# Mutations in a nanobody directed at a LytR/AlgR family regulator

A phenylalanine near the C-terminus is the most distinctive residue of this site, offering an aromatic ring on a largely helical surface of mixed polar and nonpolar side chains. The target is a LytR/AlgR family response regulator transcription factor from Paenibacillus, possibly only one domain of it, and the binder is a nanobody of 115 residues.

Target sequence: MAICINNPALSKEISNRLRQCCFPNGIQVSITYHNENSLLREMSSGKYDLIFLHVNIPRQQALQIVEKSNVNVIFVCTCLTVSFYSDLGAFDNVIFLKEPSIKDNICVLVNETLRLKSIREREVLLIKNQHGIFKVRLCDILFLENHDKSIHIHTQTEAITSFSTMKEYECKLVNHGFYRCHTSYIVNTNYIASIQANVLSLINNQTIPISRYRKKGLLETYSFHGVM

Starting nanobody sequence: EVQLVESGGGLVQTGDSLRLSCAASGSTFLINKMAWFRQAPGKQRELVARVAKNGDTRYADFAKVRFTISRDTAKQTVYLQMSSLRPEDTAVYYCAVRLLRVDYWGQGTQVTVSS

A model of the two together, with the target as the first chain:
Amino acid sequence: MAICINNPALSKEISNRLRQCCFPNGIQVSITYHNENSLLREMSSGKYDLIFLHVNIPRQQALQIVEKSNVNVIFVCTCLTVSFYSDLGAFDNVIFLKEPSIKDNICVLVNETLRLKSIREREVLLIKNQHGIFKVRLCDILFLENHDKSIHIHTQTEAITSFSTMKEYECKLVNHGFYRCHTSYIVNTNYIASIQANVLSLINNQTIPISRYRKKGLLETYSFHGVM
Amino acid sequence: EVQLVESGGGLVQTGDSLRLSCAASGSTFLINKMAWFRQAPGKQRELVARVAKNGDTRYADFAKVRFTISRDTAKQTVYLQMSSLRPEDTAVYYCAVRLLRVDYWGQGTQVTVSS
């Protein structure tokens, strides 16, 4: 876990409470302290399960952390401002924790947050190709592509060929935030950075075409799974 | 674990109204968004309407005039009021909830609109 809170007394209270929590399956809490700049440098390493911030963080840095993070972010606050809530409260990985509630609620909140992360990370796709059988976590998949008469499943680091069909994958992935935006593409809507006239961009700067008649359904689905 | 129970579907005539309900139970503490989707045979699943935890709503274009989504926060229940039903509204209607990038789906309830 990462703690990026400029108040030393509050940071210590949180870390002490977290060390007292009972976590299932013998999970041990590892805590790293950061300022905003050191957190931004290290969060791409993927080593954190949860990030704690204070609402006094500069707004642009808070947005950078939340938008680039593949982990849940807990904002500790005395009260919520309307602007902070409207900007960050729409993100699906953001939770607010009021300071008076830390003593009673932090362990339950963190346990539930970690449990939901584990559920998301256990969801896998089995892929058969000429090289064998592969497991890929759904949360690691950016998009699927029908190219050269085969299906290519793209993660941030690799592409895996599959013998299955686009229709089979559309059916398997419909409940997991994926949308078939083109006859040859299925996208993970959780990783869309922008949607334009005939294309979308993913967080890795990959562009994916959108079929004209599928665009409305994409935007509607994205409003549930995205920031909007 | 979250469980979703849909109710209120059935067979109705063109021009009728229906009210769908979906009750969420279990670990509902972190529910962010609740929604209704629908899927007709041979078609792609599509959003009908969604409501966020702050009360903000969004509707598909076909639903903006005829359908109303609402949420009872105390009961963690989402409703879809459907009016002026048409045969093209025939589909399986699914309740969905989103908690911290995890989605839960109901089993679906059939709505059939005869001419």
């Amino acid at each position: 876990m990462a703690i990026c809170i400029n108040n030393p007394a509050l940071s210590k209270e949180i870390s002490n409470r977290l060390r007292q929590c009972c976590f299932p399956n013998g999970i041990q809490v590892s805590i790293t302290y950061h300022n905003e700049n050191s957190l931004l440098r290290e969060m791409s390493s993927g080593k954190y399960d949860l990030i704690f911030l204070h609402v006094n963080i500069p707004r642009q840095q808070a947005l950078q952390i939340v938008e680039k993070s593949n982990v849940n972010v807990i904002f500790v606050c005395t009260c919520l401002t309307v602007s902070f809530y409207s900007d960050l409260g729409a993100f699906d990985n953001v939770i607010f924790l009021k300071e008076p509630s830390i003593k009673d609620n932090i362990c339950v909140l963190v346990n539930e947050t970690l449990r939901l992360k584990s559920i998301r990370e256990r969801e896998v796709l089995l892929i058969k190709n000429q090289h064998g059988i592969f497991k890929v976590r759904l949360c690691d998949i950016l998009f699927l592509e029908n190219h050269d008469k085969s299906i290519h499943i793209h993660t941030q680091t690799e592409a895996i060929t599959s013998f299955s069909t686009m229709k089979e994958y559309e059916c398997k992935l419909v409940n997991h935030g994926f949308y078939r935006c083109h006859t040859s593409y299925i996208v993970n809507t959780n990783y869309i950075a922008s949607i334009q006239a005939n294309v979308l961009s993913l967080i890795n700067n990959q562009t994916i075409p959108i079929s004209r008649y599928r665009k409305k359904g994409l935007l509607e689905t994205y409003s549930f799974h995205g920031v909007m | 674990e979250v469980q979703l129970v849909e109710s209120g579907g059935g067979l109705v005539q063109t021009g009728d109204s229906l009210r769908l309900s979906c009750a969420a139970s279990g670990s509902t503490f972190l529910i962010n968004k609740m929604a209704w989707f629908r899927q007709a045979p041979g078609k792609q699943r599509e959003l009908v309407a969604r409501v966020a935890k702050n009360g903000d709503t969004r509707y598909a274009d076909f639903a903006k005039v005829r359908f109303t989504i609402s949420r009872d926060t105390a009961k963690q229940t989402v409703y879809l009021q459907m009016s002026s039903l048409r045969p093209e509204d025939t589909a399986v209607y699914y309740c969905a909830v989103r908690l911290l990038r995890v989605d839960y789906w109901g089993q679906g309830t059939q709505v059939t609109v005869s001419s």

All structures and outcomes were computed, so each verdict reflects a prediction about the interface and not an assay. Residues are numbered sequentially along each chain, without an antibody numbering scheme.

In the starting model, binder Lys33, Ala35, Phe37, Ala96 and Arg98 surrounded that phenylalanine, Phe224. CDR1 and CDR3 also reached the target helix bearing Glu112 and Leu116 and the loop bearing Asp92. Each round mutated the nanobody and compared the result with the best sequence so far, called the working design.

## Round 1. Leu99Tyr

Leu99Tyr, in CDR3, was predicted to be strongly beneficial and gave the new working design. The leucine had rested against target Leu116. Tyrosine kept that contact and extended to target Glu112, both lying against it and forming a hydrogen bond. A nonpolar ring tipped with a hydroxyl plausibly suits a helix that displays a leucine one turn from a carboxylate. Binder Glu1 also gained a backbone hydrogen bond to Glu112 and contact with target Arg115, while binder Arg50 lost its bonds to the target backbone.

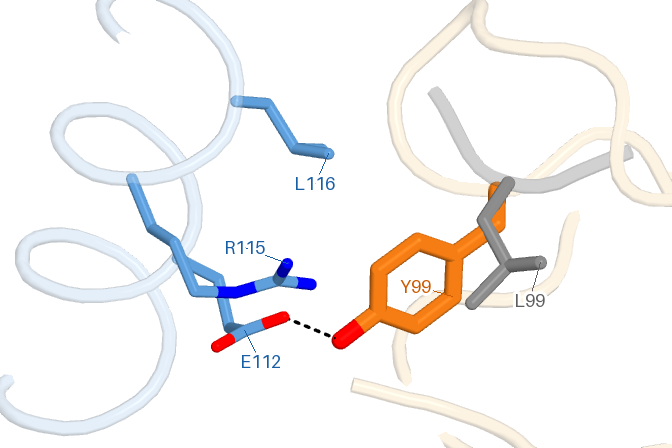
Leu99Tyr beside target Glu112, Arg115 and Leu116, with the old side chain in gray, the new one in orange and target residues in blue. In every panel, a dashed line is a polar contact in that particular model; a bond that most other predictions lack is treated as absent in the text.

## Round 2. Leu100Val

The calculation disfavored Leu100Val, at the next CDR3 position, and leucine was retained. Leucine spanned target Glu112 and Leu116, whereas valine reached only Leu116. The shorter, β-branched side chain probably covered too little of the helix, and new hydrogen bonds from CDR2 did not compensate.

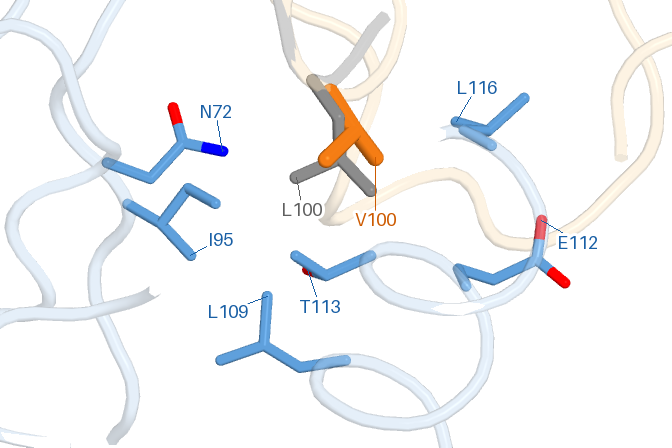
Leu100Val with target Ile95, Leu109, Glu112, Thr113 and Leu116.

## Round 3. Asn32Thr and Arg98Lys

Asn32Thr in CDR1, combined with Arg98Lys in CDR3, ranked higher, and both mutations entered the working design. Threonine stayed against target Asp92 but lacked the asparagine's hydrogen bond to the backbone of target Phe91. Lysine gave up the arginine's salt bridge to Asp92, though it still touched that residue and target Phe224 and His225. The backbone of binder Lys53 gained a hydrogen bond to target Tyr85. These contacts do not readily explain the improvement, and neither mutation can be credited alone.

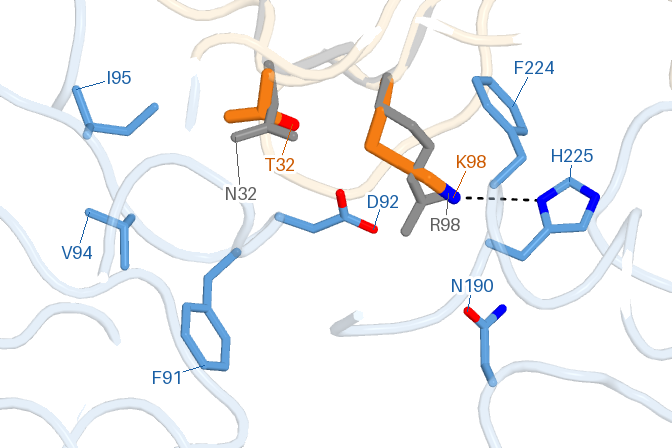
Asn32Thr and Arg98Lys with target Phe91, Asp92, Phe224 and His225.

## Round 4. Tyr99Leu

Tyr99Leu ranked far lower and was discarded. Restoring leucine preserved the contact with target Leu116 but removed this position's interactions with target Glu112. Binder Glu1 again lacked its hold on Glu112 and target Arg115. Although CDR1 made some new contacts, the reversal supported the inference that tyrosine secured this part of the interface.

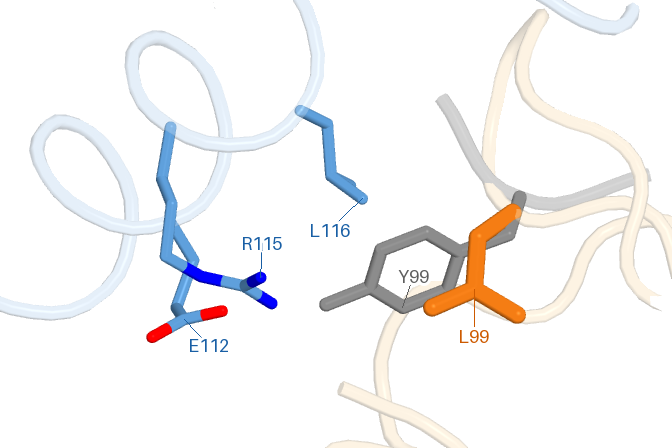
Tyr99Leu with target Glu112, Arg115 and Leu116.

## Round 5. Tyr104Trp

Tyr104Trp, at the end of CDR3, was predicted to be neutral and was not adopted. Tyrosine had hydrogen-bonded to target Arg115 and leaned on target Leu116, and tryptophan kept only the latter contact. The hydrogen bond therefore seemed dispensable, at least with another aromatic ring in place.

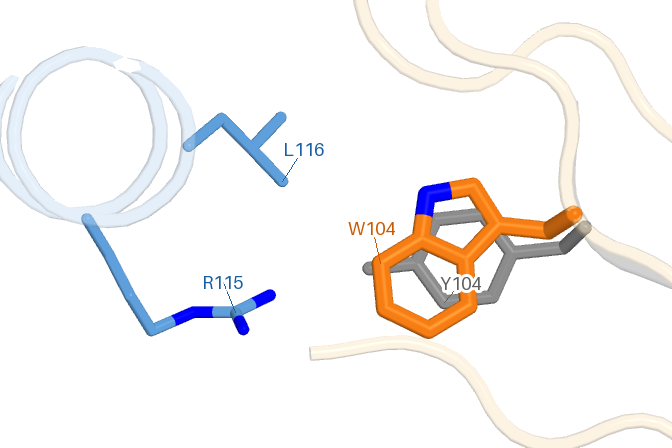
Tyr104Trp with target Arg115 and Leu116.

## Round 6. Arg50Tyr

The ranking was essentially unchanged by Arg50Tyr in CDR2, so arginine stayed. In the working design it hydrogen-bonded to the backbone of target Met228. Tyrosine bonded instead to the backbone of target Ser223 and lay against that residue and Phe224. One way of holding the target's C-terminal segment apparently substituted for another.

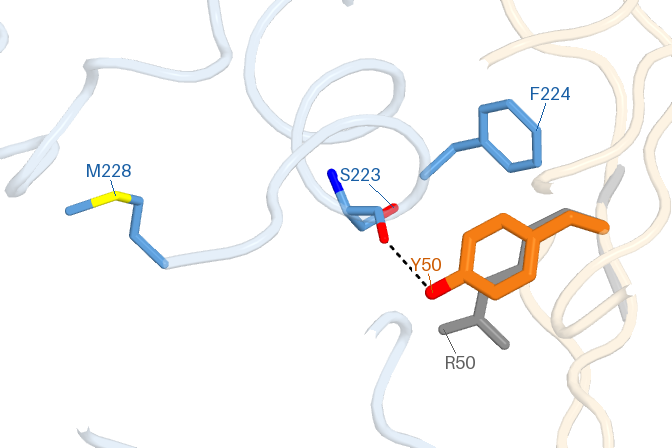
Arg50Tyr with target Ser223, Phe224 and Met228.

## Round 7. Ser27Tyr

The calculation neither favored nor disfavored Ser27Tyr in CDR1, and it was set aside. Serine only grazed target Val108, while the larger tyrosine settled against Val108 and Glu112. Binder Leu30, however, lost contact with target Leu109, which may have offset the added surface.

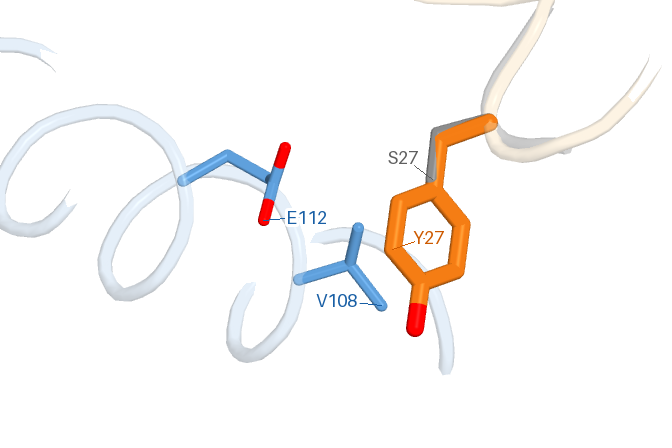
Ser27Tyr with target Val108 and Glu112.

## Round 8. Ala35Ser and Tyr99Asn

Ala35Ser in CDR1, together with Tyr99Asn, was predicted to be strongly deleterious, and neither was kept. Alanine had touched target Phe224, but the more polar serine made no stable contact. Asparagine remained beside target Leu116 without engaging Glu112, and binder Glu1 lost its interactions with target Glu112 and Arg115. The pattern resembled round 4, so losing tyrosine may have been sufficient, and the cost of the serine remained unknown.

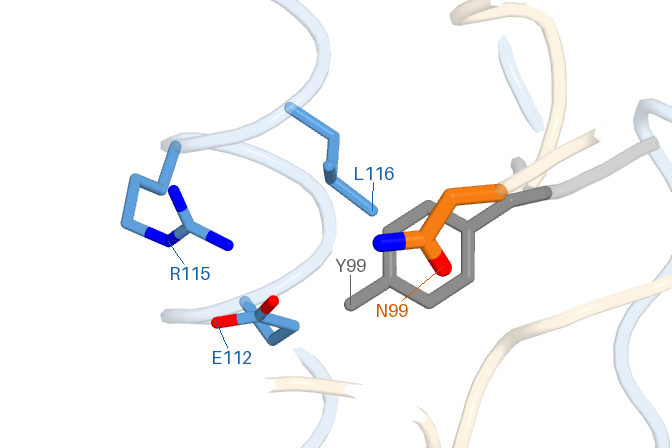
Tyr99Asn with target Glu112, Arg115 and Leu116.

## Round 9. Tyr59Thr

Tyr59Thr in CDR2 ranked about level with the working design, which was left unchanged. Tyrosine had only brushed target Glu220, and threonine had no consistent partner. The ring presumably contributed little from such a peripheral position.

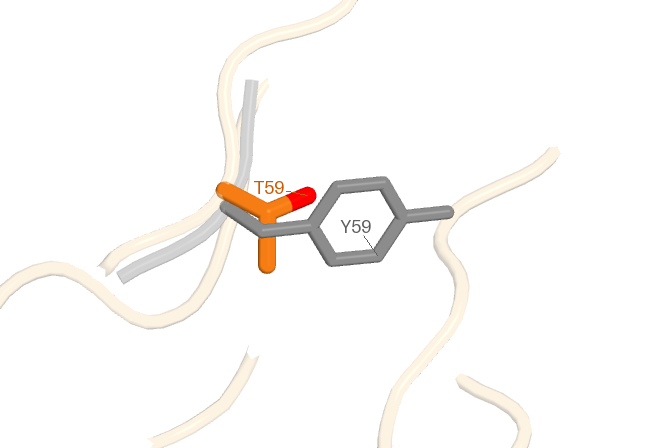
Tyr59Thr, with no target residue close enough to be drawn.

## Round 10. Tyr99Glu and Arg101Leu

The CDR3 pair Tyr99Glu and Arg101Leu was strongly disfavored by the calculation and was dropped. Glutamate still touched target Leu116, but it placed a negative charge near target Glu112, where tyrosine had formed a hydrogen bond. Leucine could not reproduce the arginine's bond to the backbone of target Asn70, and it left target Asn72 while contacting Asp92, Asn93 and Arg120. Charge repulsion may have contributed, but uncharged replacements for Tyr99 had also fared poorly, and the two mutations were not separated.

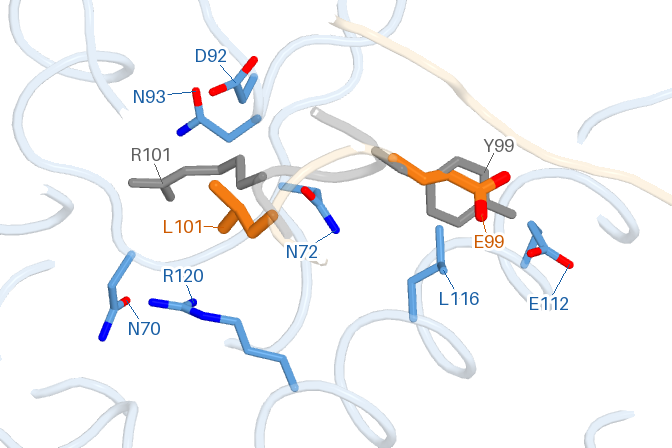
Tyr99Glu and Arg101Leu with target Asn70, Asp92, Asn93, Glu112, Leu116 and Arg120.

## Round 11. Lys98Pro

Lys98Pro ranked lower, and the working design kept its lysine. Proline maintained contact with target Asp92 and Phe224 but did not reach His225. Binder Lys33 and Arg58 also lost their interactions with target Ser223. Proline is short and constrains the backbone, so it may have both reduced coverage and disturbed the base of CDR3.

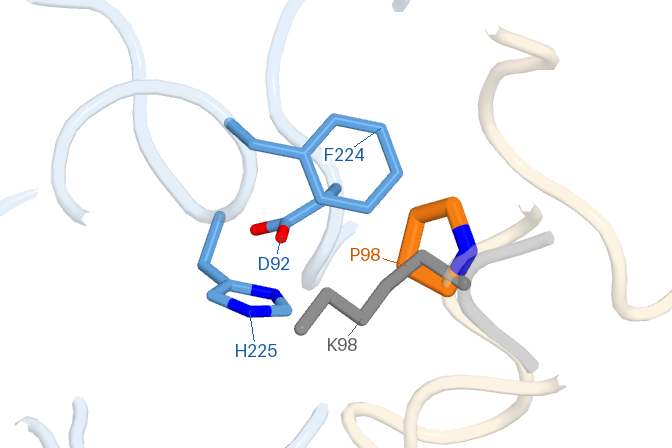
Lys98Pro with target Asp92, Phe224 and His225.

## Round 12. Lys53Val and Leu100Thr

Lys53Val in CDR2, paired with Leu100Thr, ranked much lower and was rejected. Lys53 had hydrogen-bonded to target Tyr85 through its own backbone and to the backbone of target Val94, and had touched target Phe96. Leu100 had covered target Glu112 and Leu116. The mutant could not be placed reliably on the target, so its contacts could not be interpreted. A short, β-branched residue at position 100 had already been unfavorable in round 2, but either mutation could have been responsible here.

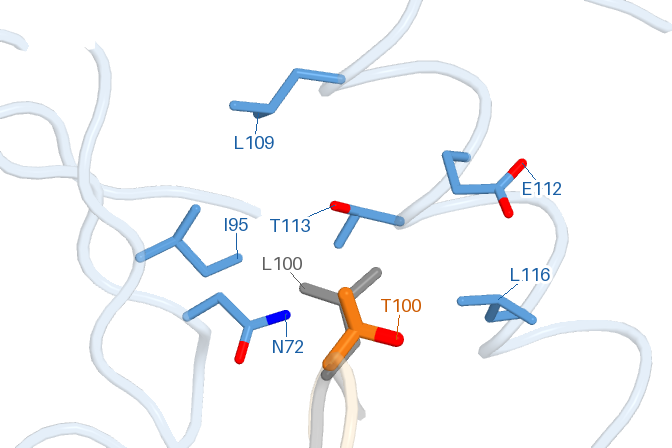
Leu100Thr with target Ile95, Leu109, Glu112, Thr113 and Leu116.

## Round 13. Asp103Thr

The predicted effect of Asp103Thr in CDR3 was neutral, and aspartate remained. Both side chains hydrogen-bonded to target His225, with threonine also nestling against that residue and Phe224. This suggested that a negative charge was unnecessary as long as a polar partner for the histidine was present.

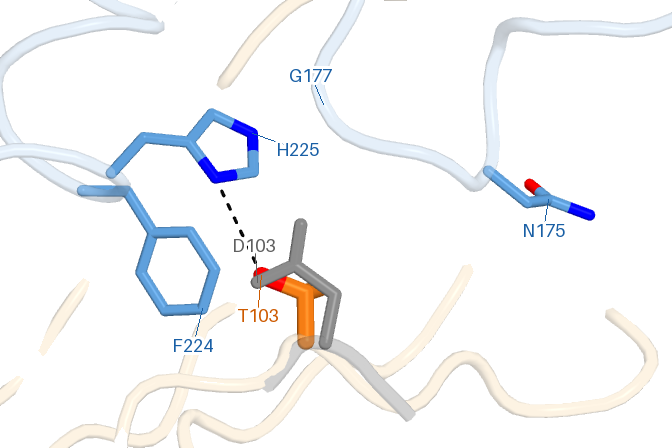
Asp103Thr with target Asn175, Phe224 and His225.

## Round 14. Arg101Lys

Arg101Lys made no appreciable difference to the ranking and was not carried forward. Lysine preserved the hydrogen bond to the backbone of target Asn70 and the contacts with target Asn72 and Asn93, losing only Asp92. Either long, basic side chain seemed able to serve these polar loops.

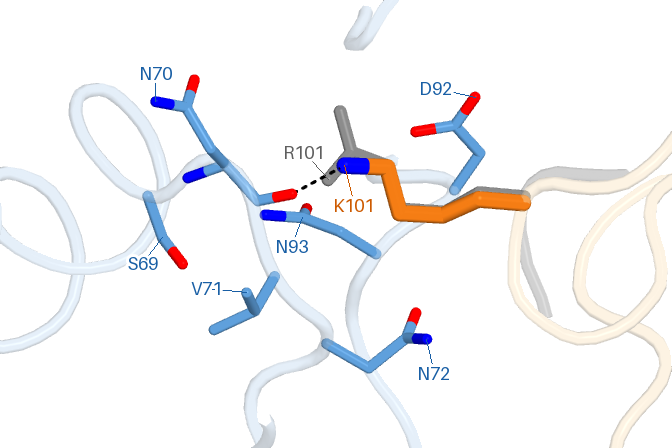
Arg101Lys with target Asn70, Asn72, Asp92 and Asn93.

## Round 15. Ser27Gly and Tyr59Phe

Ser27Gly with Tyr59Phe was predicted to be deleterious, leaving the working design as it was. Glycine lost the serine's marginal contact with target Val108, while phenylalanine, like tyrosine, merely skimmed target Glu220. Such small contact changes do not explain the decline. Glycine might have made CDR1 more flexible, but its effect was not isolated.

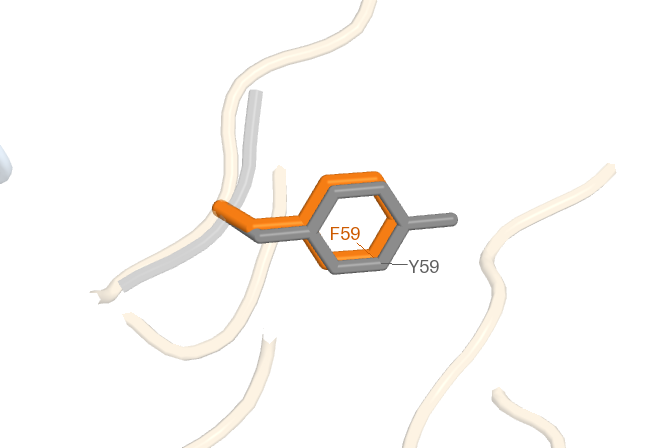
Tyr59Phe, with no target residue near enough to be shown.

## Round 16. Val97Ser

The calculation was indifferent to Val97Ser in CDR3, and valine was kept. Both residues made only glancing contact with target Phe224, although binder Leu100 gained contact with target Ile95 in the mutant. Position 97 appeared to contribute little directly to the interface.

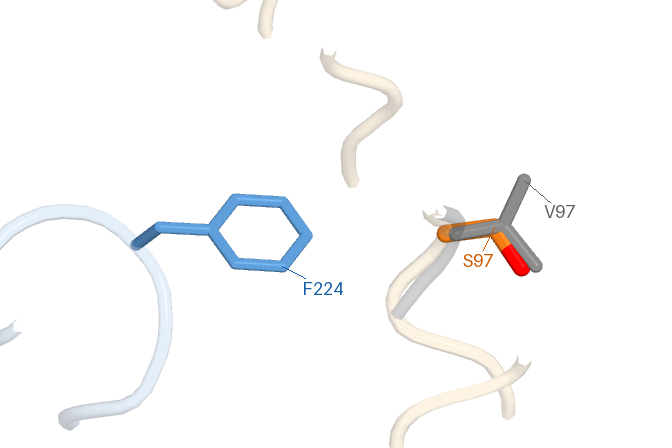
Val97Ser with target Phe224.

## Round 17. Val102Arg

Val102Arg in CDR3 was favored by the calculation and became part of the working design. Valine had rested against target Leu116. Arginine gave up that contact and formed a salt bridge with target Glu123, just beyond the helix. Since binder Tyr99 and Leu100 still covered Leu116, the exchange probably replaced a redundant nonpolar contact with a useful charge pair.

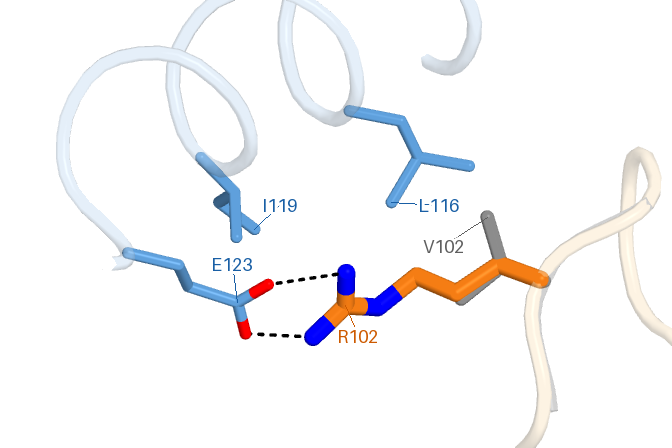
Val102Arg with target Leu116, Ile119 and Glu123.

## The final design and the preferences of the site

The best design overall carried Asn32Thr, Arg98Lys, Leu99Tyr and Val102Arg. It ranked far higher than the starting nanobody, and its interface was predicted with confidence.

Final nanobody sequence: EVQLVESGGGLVQTGDSLRLSCAASGSTFLITKMAWFRQAPGKQRELVARVAKNGDTRYADFAKVRFTISRDTAKQTVYLQMSSLRPEDTAVYYCAVKYLRRDYWGQGTQVTVSS

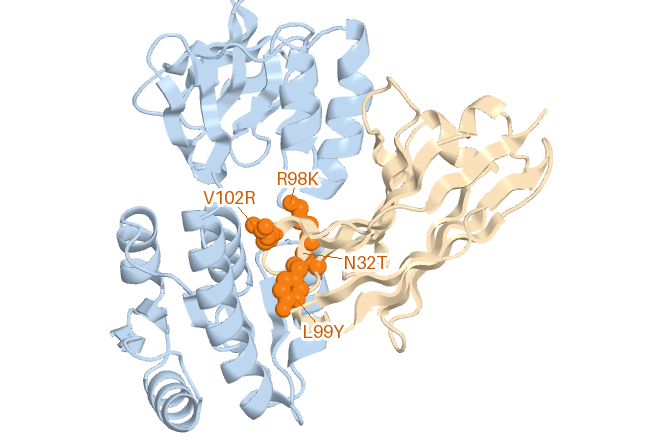
The final complex, with the target in pale blue, the binder in pale orange and the side chains that differ from the start as orange spheres.

The predictions most clearly favored thorough coverage of target Glu112 and Leu116. Tyrosine at binder position 99 supplied both a ring and a hydrogen bond, leucine at 100 had the reach that valine lacked, and arginine at 102 added a charge complementary to target Glu123.

Around target Phe224 and His225, the final model placed binder Lys33, Ala35, Phe37, Ala96 and Lys98, most of which were never tested individually. Lysine at 98 was favored in combination with threonine at 32. Binder position 101 accepted either arginine or lysine, and 103 accepted aspartate or threonine as a partner for the histidine. Single mutations at 27, 50, 59, 97 and 104 had little predicted effect, even when they added contacts.

The calculations argued against leucine at binder position 99, valine at 100 and proline at 98. Asparagine or glutamate at 99, threonine at 100 and glycine at 27 appeared only in disfavored pairs, so they and their partner mutations warrant caution without individual blame. Above all, the predictions favored keeping Tyr99 and Leu100 against the target helix, with a long, basic side chain at 102 reaching the glutamate beyond it.